Substitutions in a helical minibinder against a halobacterial output domain-containing protein

The surface covered by the binder on its target, a halobacterial output domain-containing protein, consisted of two helical stretches and the neighbouring loops. It was rich in aspartate and glutamate, interspersed with small residues, aromatic side chains and a few arginines. The binder was a 69-residue minibinder that addressed this surface with two helices. All structures and all effects on binding were computational predictions, not measurements.

Target sequence: MTTESATRTYTTRAEAIQREIIDPIEASGEVTDARTAYNVEAIADEVLGDYAQGYACLVDADSFWWVVERHARPAEVRGGDR

Starting binder sequence: QTINDILIIRIKEIMRRILRRLRRRLRRNGANAGSADVRRRLRRLRRVAWRLFREIADQLRELAERAQQ

A model of the two together, with the target as the first chain:
């Protein structure tokens, strides 16, 4: 009965960022706009695979949030809506 | 797949509402426990929510793949 869970891969990096980085941050975190709060491109470089292996999230929950918080934008970059 | 995209957006919205309520409750109840404890509980909630969202999204994608066969 074991169906090996397929690693969810994406053809483009832009789609992988939306699905595996932006959507989870906005669904599970406290920010409404992940790109404004975080450097999602830098997060992608750390957590996604490359094109040859298919873009996929390669980390667990603790590593994901550790990487996300390491790439938080400075408050001055996020503007004055504080 | 357009239908999957719509469902993912809906799940994202539902989770945000539920988590907003849960976080408000944690902050309210944690006023007596101290700020470090509240931050620890909020981080744990975020990890659990992250896993849940990804699990739901994976299940929706699997269903869509099976429907295409």
């Amino acid at each position: 009965m074991t169906t090996e869970s397929a690693t969810r891969t994406y053809t483009t990096r832009a789609e992988a960022i939306q699905r595996e980085i932006i959507d989870p941050i906005e669904a599970s975190g406290e920010v409404t706009d992940a790109r404004t709060a975080y450097n999602v491109e830098a997060i992608a470089d750390e957590v996604l695979g490359d094109y040859a292996q298919g873009y996929a999230c390669l980390v667990d929950a603790d590593s994901f949030w550790w990487v996300v918080e390491r790439h938080a934008r400075p408050a001055e970059v996020r503007g004055g809506d504080r | 797949q357009t239908i999957n995209d719509i469902l993912i957006i809906r799940i994202k919205e539902i989770m945000r509402r539920i988590l907003r309520r849960l976080r408000r409750r944690l902050r309210r109840n944690g006023a007596n426990a101290g700020s470090a404890d509240v931050r620890r509980r909020l981080r744990r909630l975020r990890r659990v929510a992250w896993r849940l969202f990804r699990e739901i999204a994976d299940q929706l994608r699997e269903l869509a793949e099976r429907a295409q066969q």

In the starting model, the binder's first helix ran along the target from Arg19 to the loop at Gly29 to Thr32. Its second helix reached from target Arg8 and Glu20, across Pro24, to the region between Ala61 and Glu69. Each variant was made from, and compared with, the best design so far, initially the starting sequence.

With the binder substitution Arg47Met, the modelled interface deteriorated sharply. Arg47, in the second helix, had rested against target Ala61 and Asp62 and formed a salt bridge with the latter. Methionine still touched Asp62 but had no charge to pair with it. A new salt bridge between binder Arg46 and target Glu30 evidently did not compensate, and the substitution was not kept.

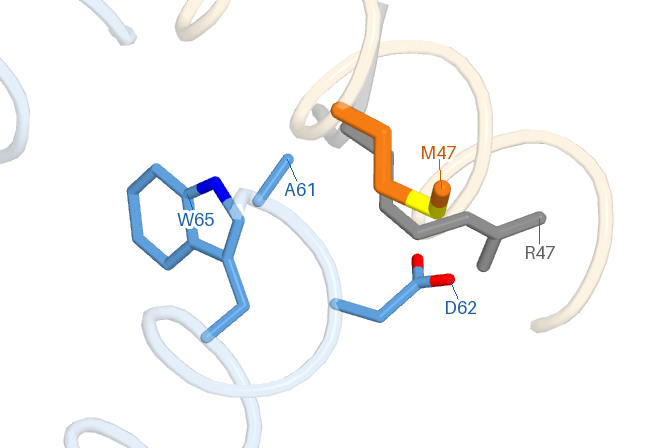
Binder substitution Arg47Met beside target Ala61, Asp62 and Trp65, with the old side chain in gray, the new one in orange and target residues in blue. These views use one predicted model apiece and draw its polar contacts as dashes; the text counts only contacts that most of the models share.

Arg46Asn/Glu62Tyr, both in the second helix, made the modelled interaction much weaker. Binder Arg46 had lain against target Gly29 and Trp65 and paired with Glu69, whereas binder Glu62 had only grazed target Ser5 and Arg8. The variant could not be placed reliably on the target. A short, neutral asparagine would be unable to reproduce the arginine's salt bridge, but the effects of the two substitutions were not separated, and both were dropped.

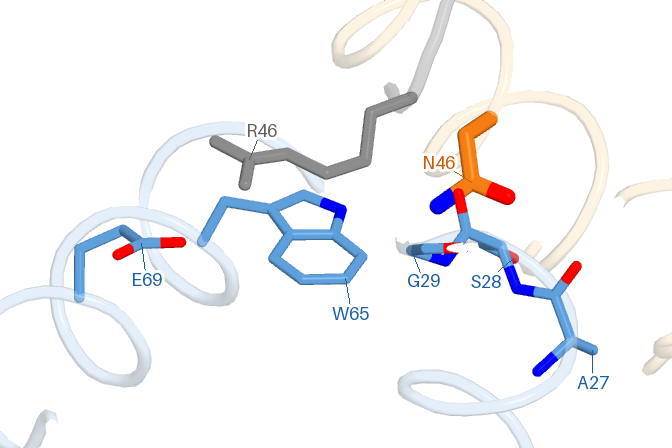
Arg46Asn, with the variant superimposed on the earlier design's pose, near target Gly29, Trp65 and Glu69.

The next variant carried Arg47Tyr, and its modelled interface was far poorer. The salt bridge to target Asp62 was no longer possible, and no dependable binding arrangement emerged. Since neither a flexible hydrophobic residue nor an aromatic one could replace it, Arg47 was probably valuable for its positive charge, and it remained in place.

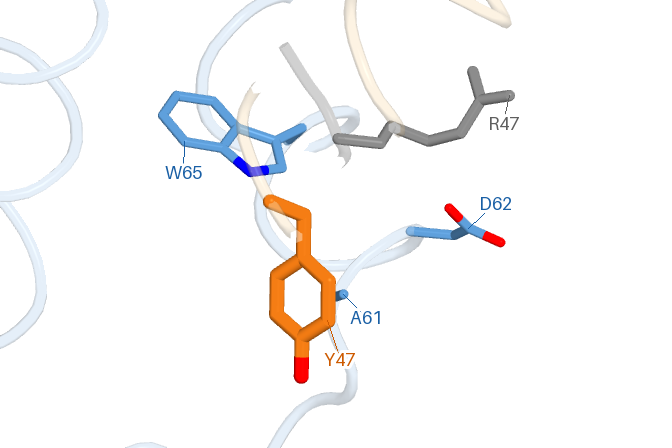
Arg47Tyr beside target Ala61, Asp62 and Trp65.

Trp50Leu greatly weakened the modelled interaction. From the second helix, the binder's tryptophan had spread its rings over target Asp60, Ala61, Phe64 and Trp65. The position of the leucine variant on the target was uncertain. Leucine is also hydrophobic but much smaller, which suggested that this partly aromatic patch needed the broad face of the indole. Trp50 was retained.

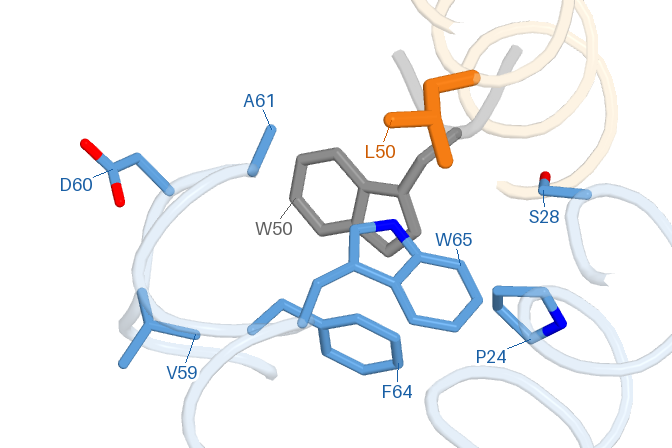
Trp50Leu, overlaid on the earlier design's pose, among target residues including Pro24, Ala61, Phe64 and Trp65.

After Arg61Met, farther along the second helix, the modelled interface deteriorated markedly. Binder Arg61 had lain against the like-charged target Arg8, but had also made a hydrogen bond to Tyr10 and a salt bridge with Glu20. Methionine touched target Arg8 and Arg19 and made neither polar interaction. Their loss apparently outweighed any relief of charge repulsion, and the variant was set aside.

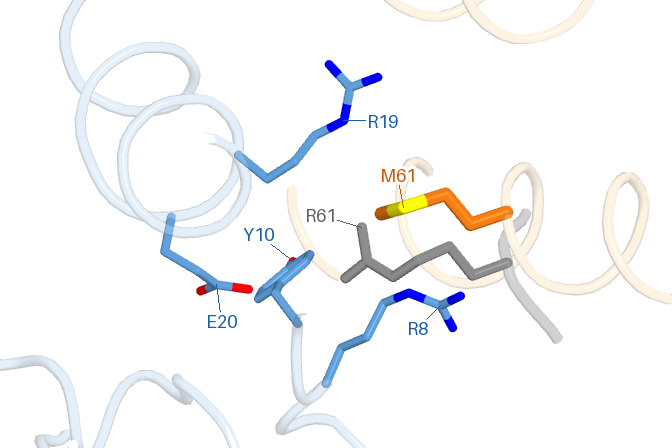
Arg61Met with target Arg8, Tyr10, Arg19 and Glu20.

In the first helix, Arg16Asn gave a much weaker modelled interaction. Binder Arg16 had donated hydrogen bonds to the backbone of target Glu26 and Val31 while lying against Glu26, Ala27 and Thr32. The variant had no well-defined placement, so its contacts could not be read. Asparagine can also donate hydrogen bonds, but it may have been too short to reach the loop. The starting sequence remained the best design so far.

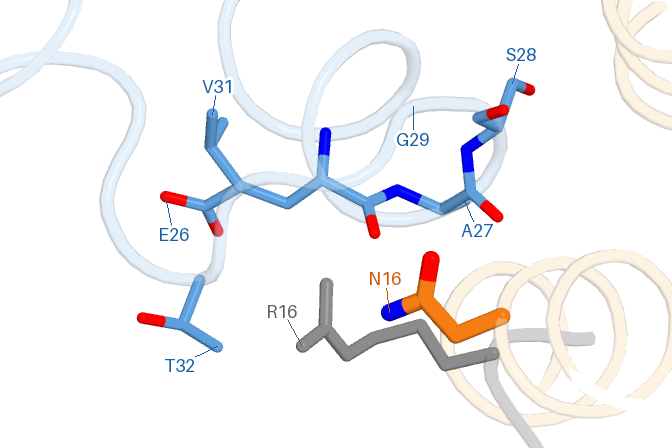
Arg16Asn, superimposed on the earlier design's pose, near target Glu26, Ala27, Val31 and Thr32.

With Arg54His, in the second helix, the modelled interface improved. The arginine had formed a salt bridge with target Glu20 and touched Cys57, whereas histidine settled against target Arg8 and Glu20. A compact, largely neutral polar ring may have suited a site flanked by both charges better than a long cation did. Contacts also shifted elsewhere, so the gain may not have been purely local. Binder Met15 and Arg20 reached target Ala27 and Gly29, respectively, and binder Trp50 lost touch with target Asp60. Binder Arg16 exchanged its hydrogen bonds to target Glu26 and Val31 for a backbone-to-backbone bond with Ala27. This variant became the best design so far, and His54 was carried forward.

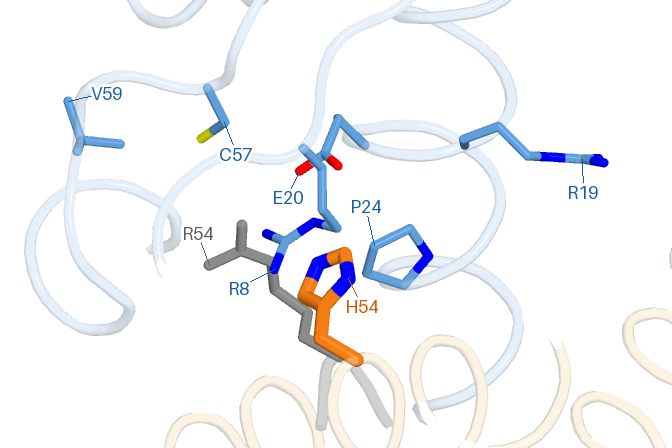
Arg54His among target residues including Arg8, Glu20, Pro24 and Cys57.

On this background, Asp5Ala/Lys12Gln weakened the modelled interaction. In the binder's first helix, Asp5 had paired with target Arg19, and Lys12 with target Asp23 and Glu26. Alanine made no persistent contact, while glutamine hydrogen-bonded to the backbone of Asp23 and touched Ala27, which binder Met15 no longer reached. Loss of the salt bridges was a plausible cause, although the share of each substitution was unresolved. Neither was kept.

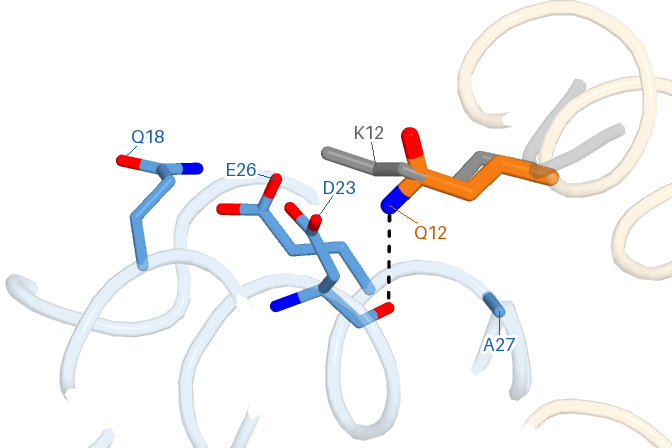
Lys12Gln with target Gln18, Asp23, Glu26 and Ala27.

Arg61Met was then tested in the presence of His54, and the modelled interface deteriorated. Here binder Arg61 had only brushed target Arg8, and methionine made fuller contact with it. Binder His54, however, stopped resting on target Arg8 and Glu20, instead hydrogen-bonding to Glu20 and touching Pro24, while binder Trp50 regained target Asp60. These mixed changes did not clearly explain the result. Arg61, preferred on both backgrounds, was retained.

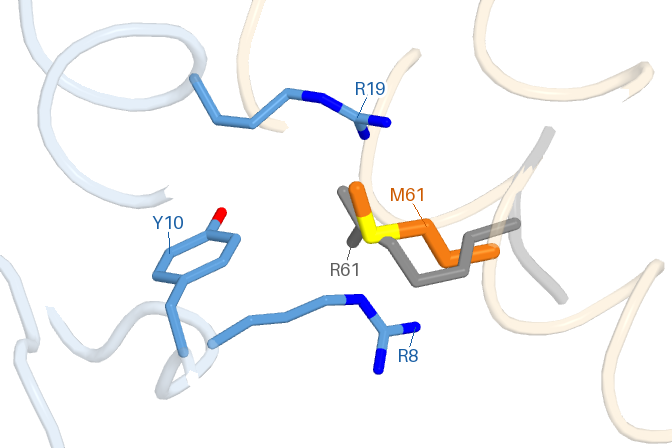
Arg61Met beside target Arg8, Tyr10 and Arg19.

His54Leu left the modelled interaction far weaker. Where the binder's histidine had fitted against target Arg8 and Glu20, the leucine variant yielded no trustworthy arrangement. Leucine offers no hydrogen bonds to such charged neighbours. Taken with the arginine result, this pointed to a preference for a compact polar side chain, and His54 stayed.

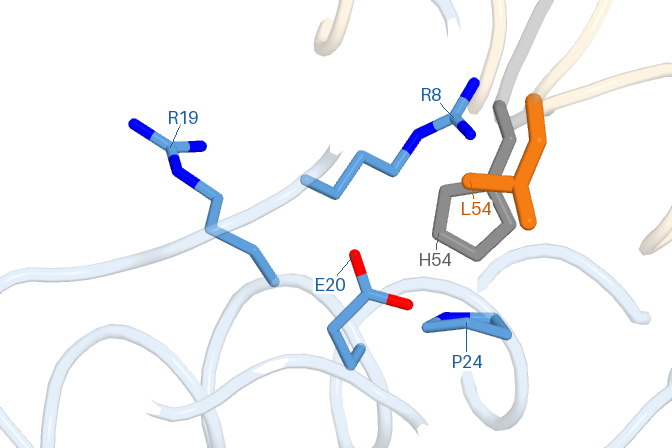
His54Leu with target Arg8, Arg19, Glu20 and Pro24.

The modelled interface was essentially unchanged by Arg51Lys. Binder Arg51, in the second helix, had made only glancing contact with target Ala61, and lysine had no consistent partner. An exchange that preserved charge at so peripheral a position presumably had little to disturb. It was not adopted.

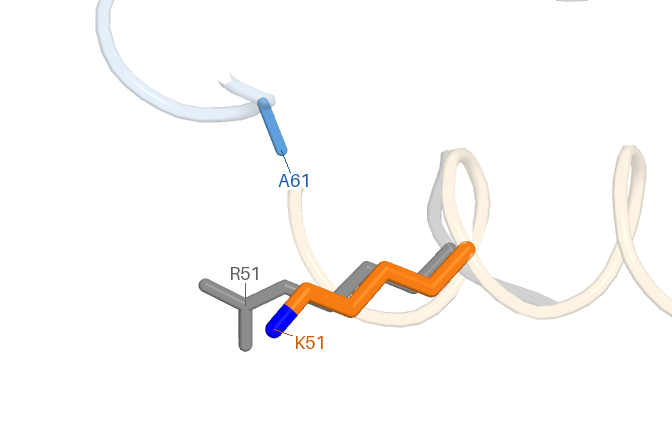
Arg51Lys near target Ala61.

Lys12Tyr caused a large deterioration of the modelled interface. Binder Lys12 had bridged the carboxylates of target Asp23 and Glu26, and the tyrosine variant could not be positioned with confidence. A bulky neutral ring was probably a poor match for this acidic pair. That reading also fitted the earlier variant containing glutamine here, and lysine was kept.

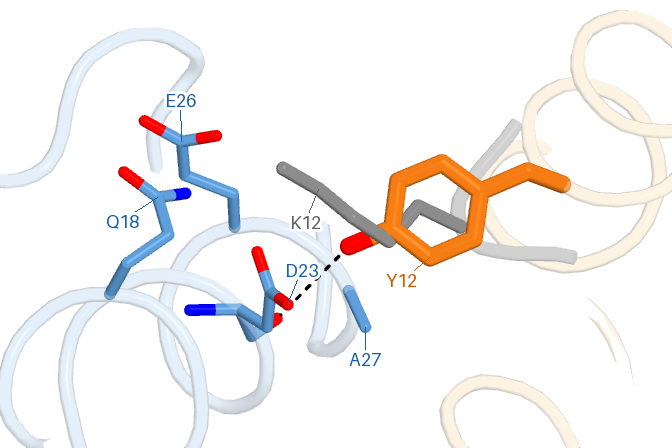
Lys12Tyr with target Gln18, Asp23, Glu26 and Ala27.

When Asp58Tyr was introduced in the second helix, the modelled interaction became much weaker. Binder Asp58 had formed a salt bridge with target Arg8, whereas tyrosine merely skimmed target Glu4. The contact between binder Met15 and target Ala27 also disappeared. Although the target surface was mostly acidic, this spot seemed to favor a small, negatively charged partner, and Asp58 was retained.

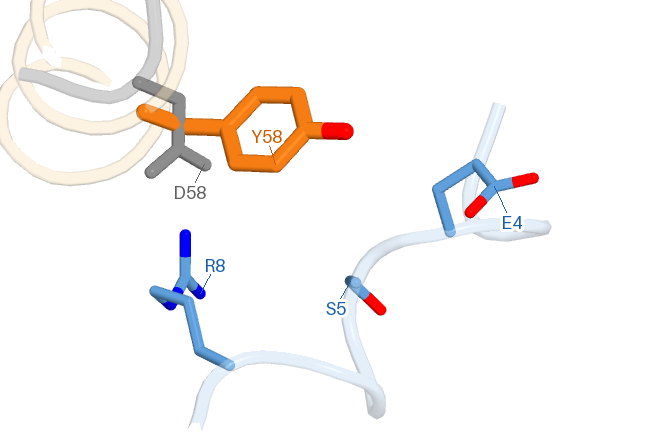
Asp58Tyr near target Glu4, Ser5 and Arg8.

Asp5Asn left the modelled interaction about as strong as before. The salt bridge from binder Asp5 to target Arg19 gave way to a hydrogen bond with the same residue. A neutral polar group of similar size thus appeared sufficient at this end of the first helix. The best design so far kept its aspartate.

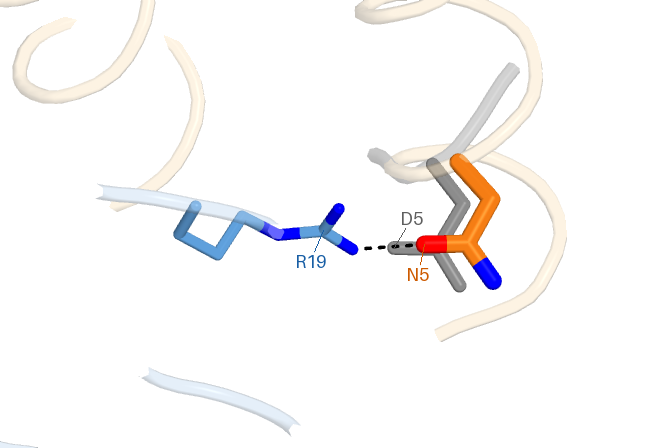
Asp5Asn beside target Arg19.

For Arg23Asp, in the first helix, the modelled interface deteriorated severely. Binder Arg23 had hydrogen-bonded to the backbone of target Ser28 and Gly29 and lain against Glu30. No reliable complex was obtained with aspartate, which lacks arginine's reach and donor groups and would probably be repelled by Glu30. The substitution was discarded.

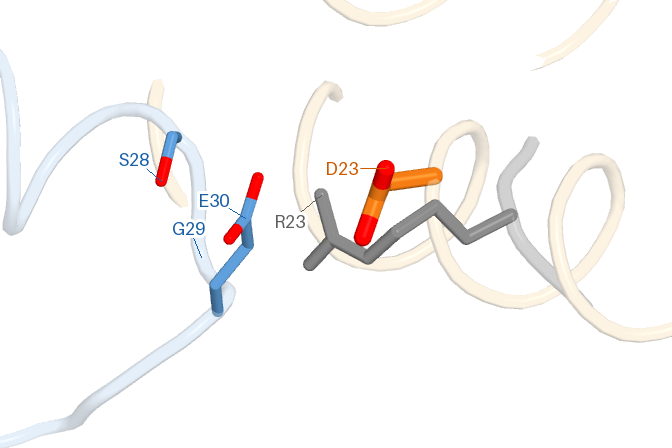
Arg23Asp, overlaid on the earlier design's pose, with target Ser28, Gly29 and Glu30.

Arg51Tyr made no appreciable difference to the modelled interface. Tyrosine sat more fully against target Ala61 than arginine had, and binder Ala49 gained contact with target Ser28, while binder Arg46 lost its close packing against target Glu69. As with lysine, position 51 appeared tolerant, and the substitution was not carried forward.

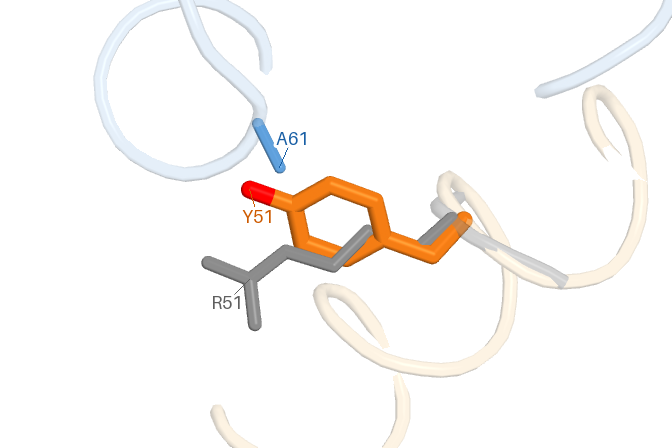
Arg51Tyr near target Ala61.

With Arg16Tyr/Leu19Phe, both in the first helix, the modelled interaction became stronger. Binder Arg16 had by then been touching target Gly29 and making a backbone-to-backbone hydrogen bond with Ala27. Tyrosine instead lay along the target loop at Gly29, Val31 and Thr32, and phenylalanine rested on target Ser28, as leucine had. Binder Arg23 gained a salt bridge with target Glu30 while losing its hydrogen bond to the Ser28 backbone, and binder Ala49 came into contact with Ser28. The aromatic rings may have covered this region more fully, consistent with the poor result for the small asparagine at position 16. Neither substitution was tested alone, so the gain belonged to the pair, and both were kept.

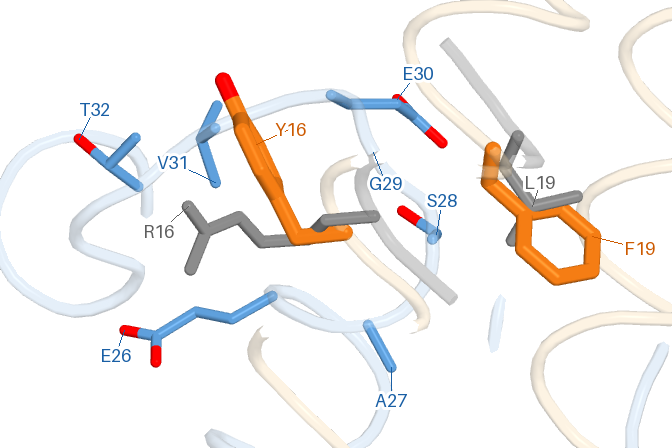
Arg16Tyr/Leu19Phe along the target segment from Glu26 to Thr32.

The best design overall carried Arg16Tyr/Leu19Phe/Arg54His. Its modelled interface was greatly improved over that of the starting design and was predicted with confidence.

Final binder sequence: QTINDILIIRIKEIMYRIFRRLRRRLRRNGANAGSADVRRRLRRLRRVAWRLFHEIADQLRELAERAQQ

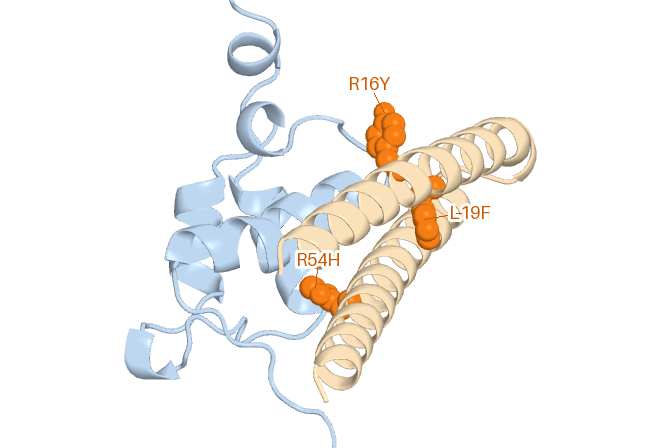
The whole final complex, with the target in pale blue, the binder in pale orange and the side chains introduced by Arg16Tyr/Leu19Phe/Arg54His as orange spheres.

Overall, the predictions favored a binder that met the target's acidic residues with long, positively charged side chains: binder Lys12 at target Asp23 and Glu26, Arg23 at Glu30, and Arg47 at Asp62. Binder Arg46, paired with target Glu30 and Glu69, probably belonged to this group, although it was changed only in a double variant. They also favored large aromatic side chains, with binder Trp50 on target Ala61, Phe64 and Trp65, and the binder's Tyr16 and Phe19 together over target Ser28 to Thr32. Binder Phe53 covered target Asp23, Pro24 and Ala27 but was never varied.

Near target Arg8 and Glu20, the predictions preferred a compact polar histidine at binder position 54, aspartate at 58 and arginine at 61. Position 51 tolerated lysine or tyrosine, and position 5 accepted asparagine. The changes they disfavored were removing or reversing the positive charges paired with the acidic residues at binder positions 12, 23 and 47, shrinking the side chains at 16 or 50, and placing hydrophobic residues at 54, 58 or 61.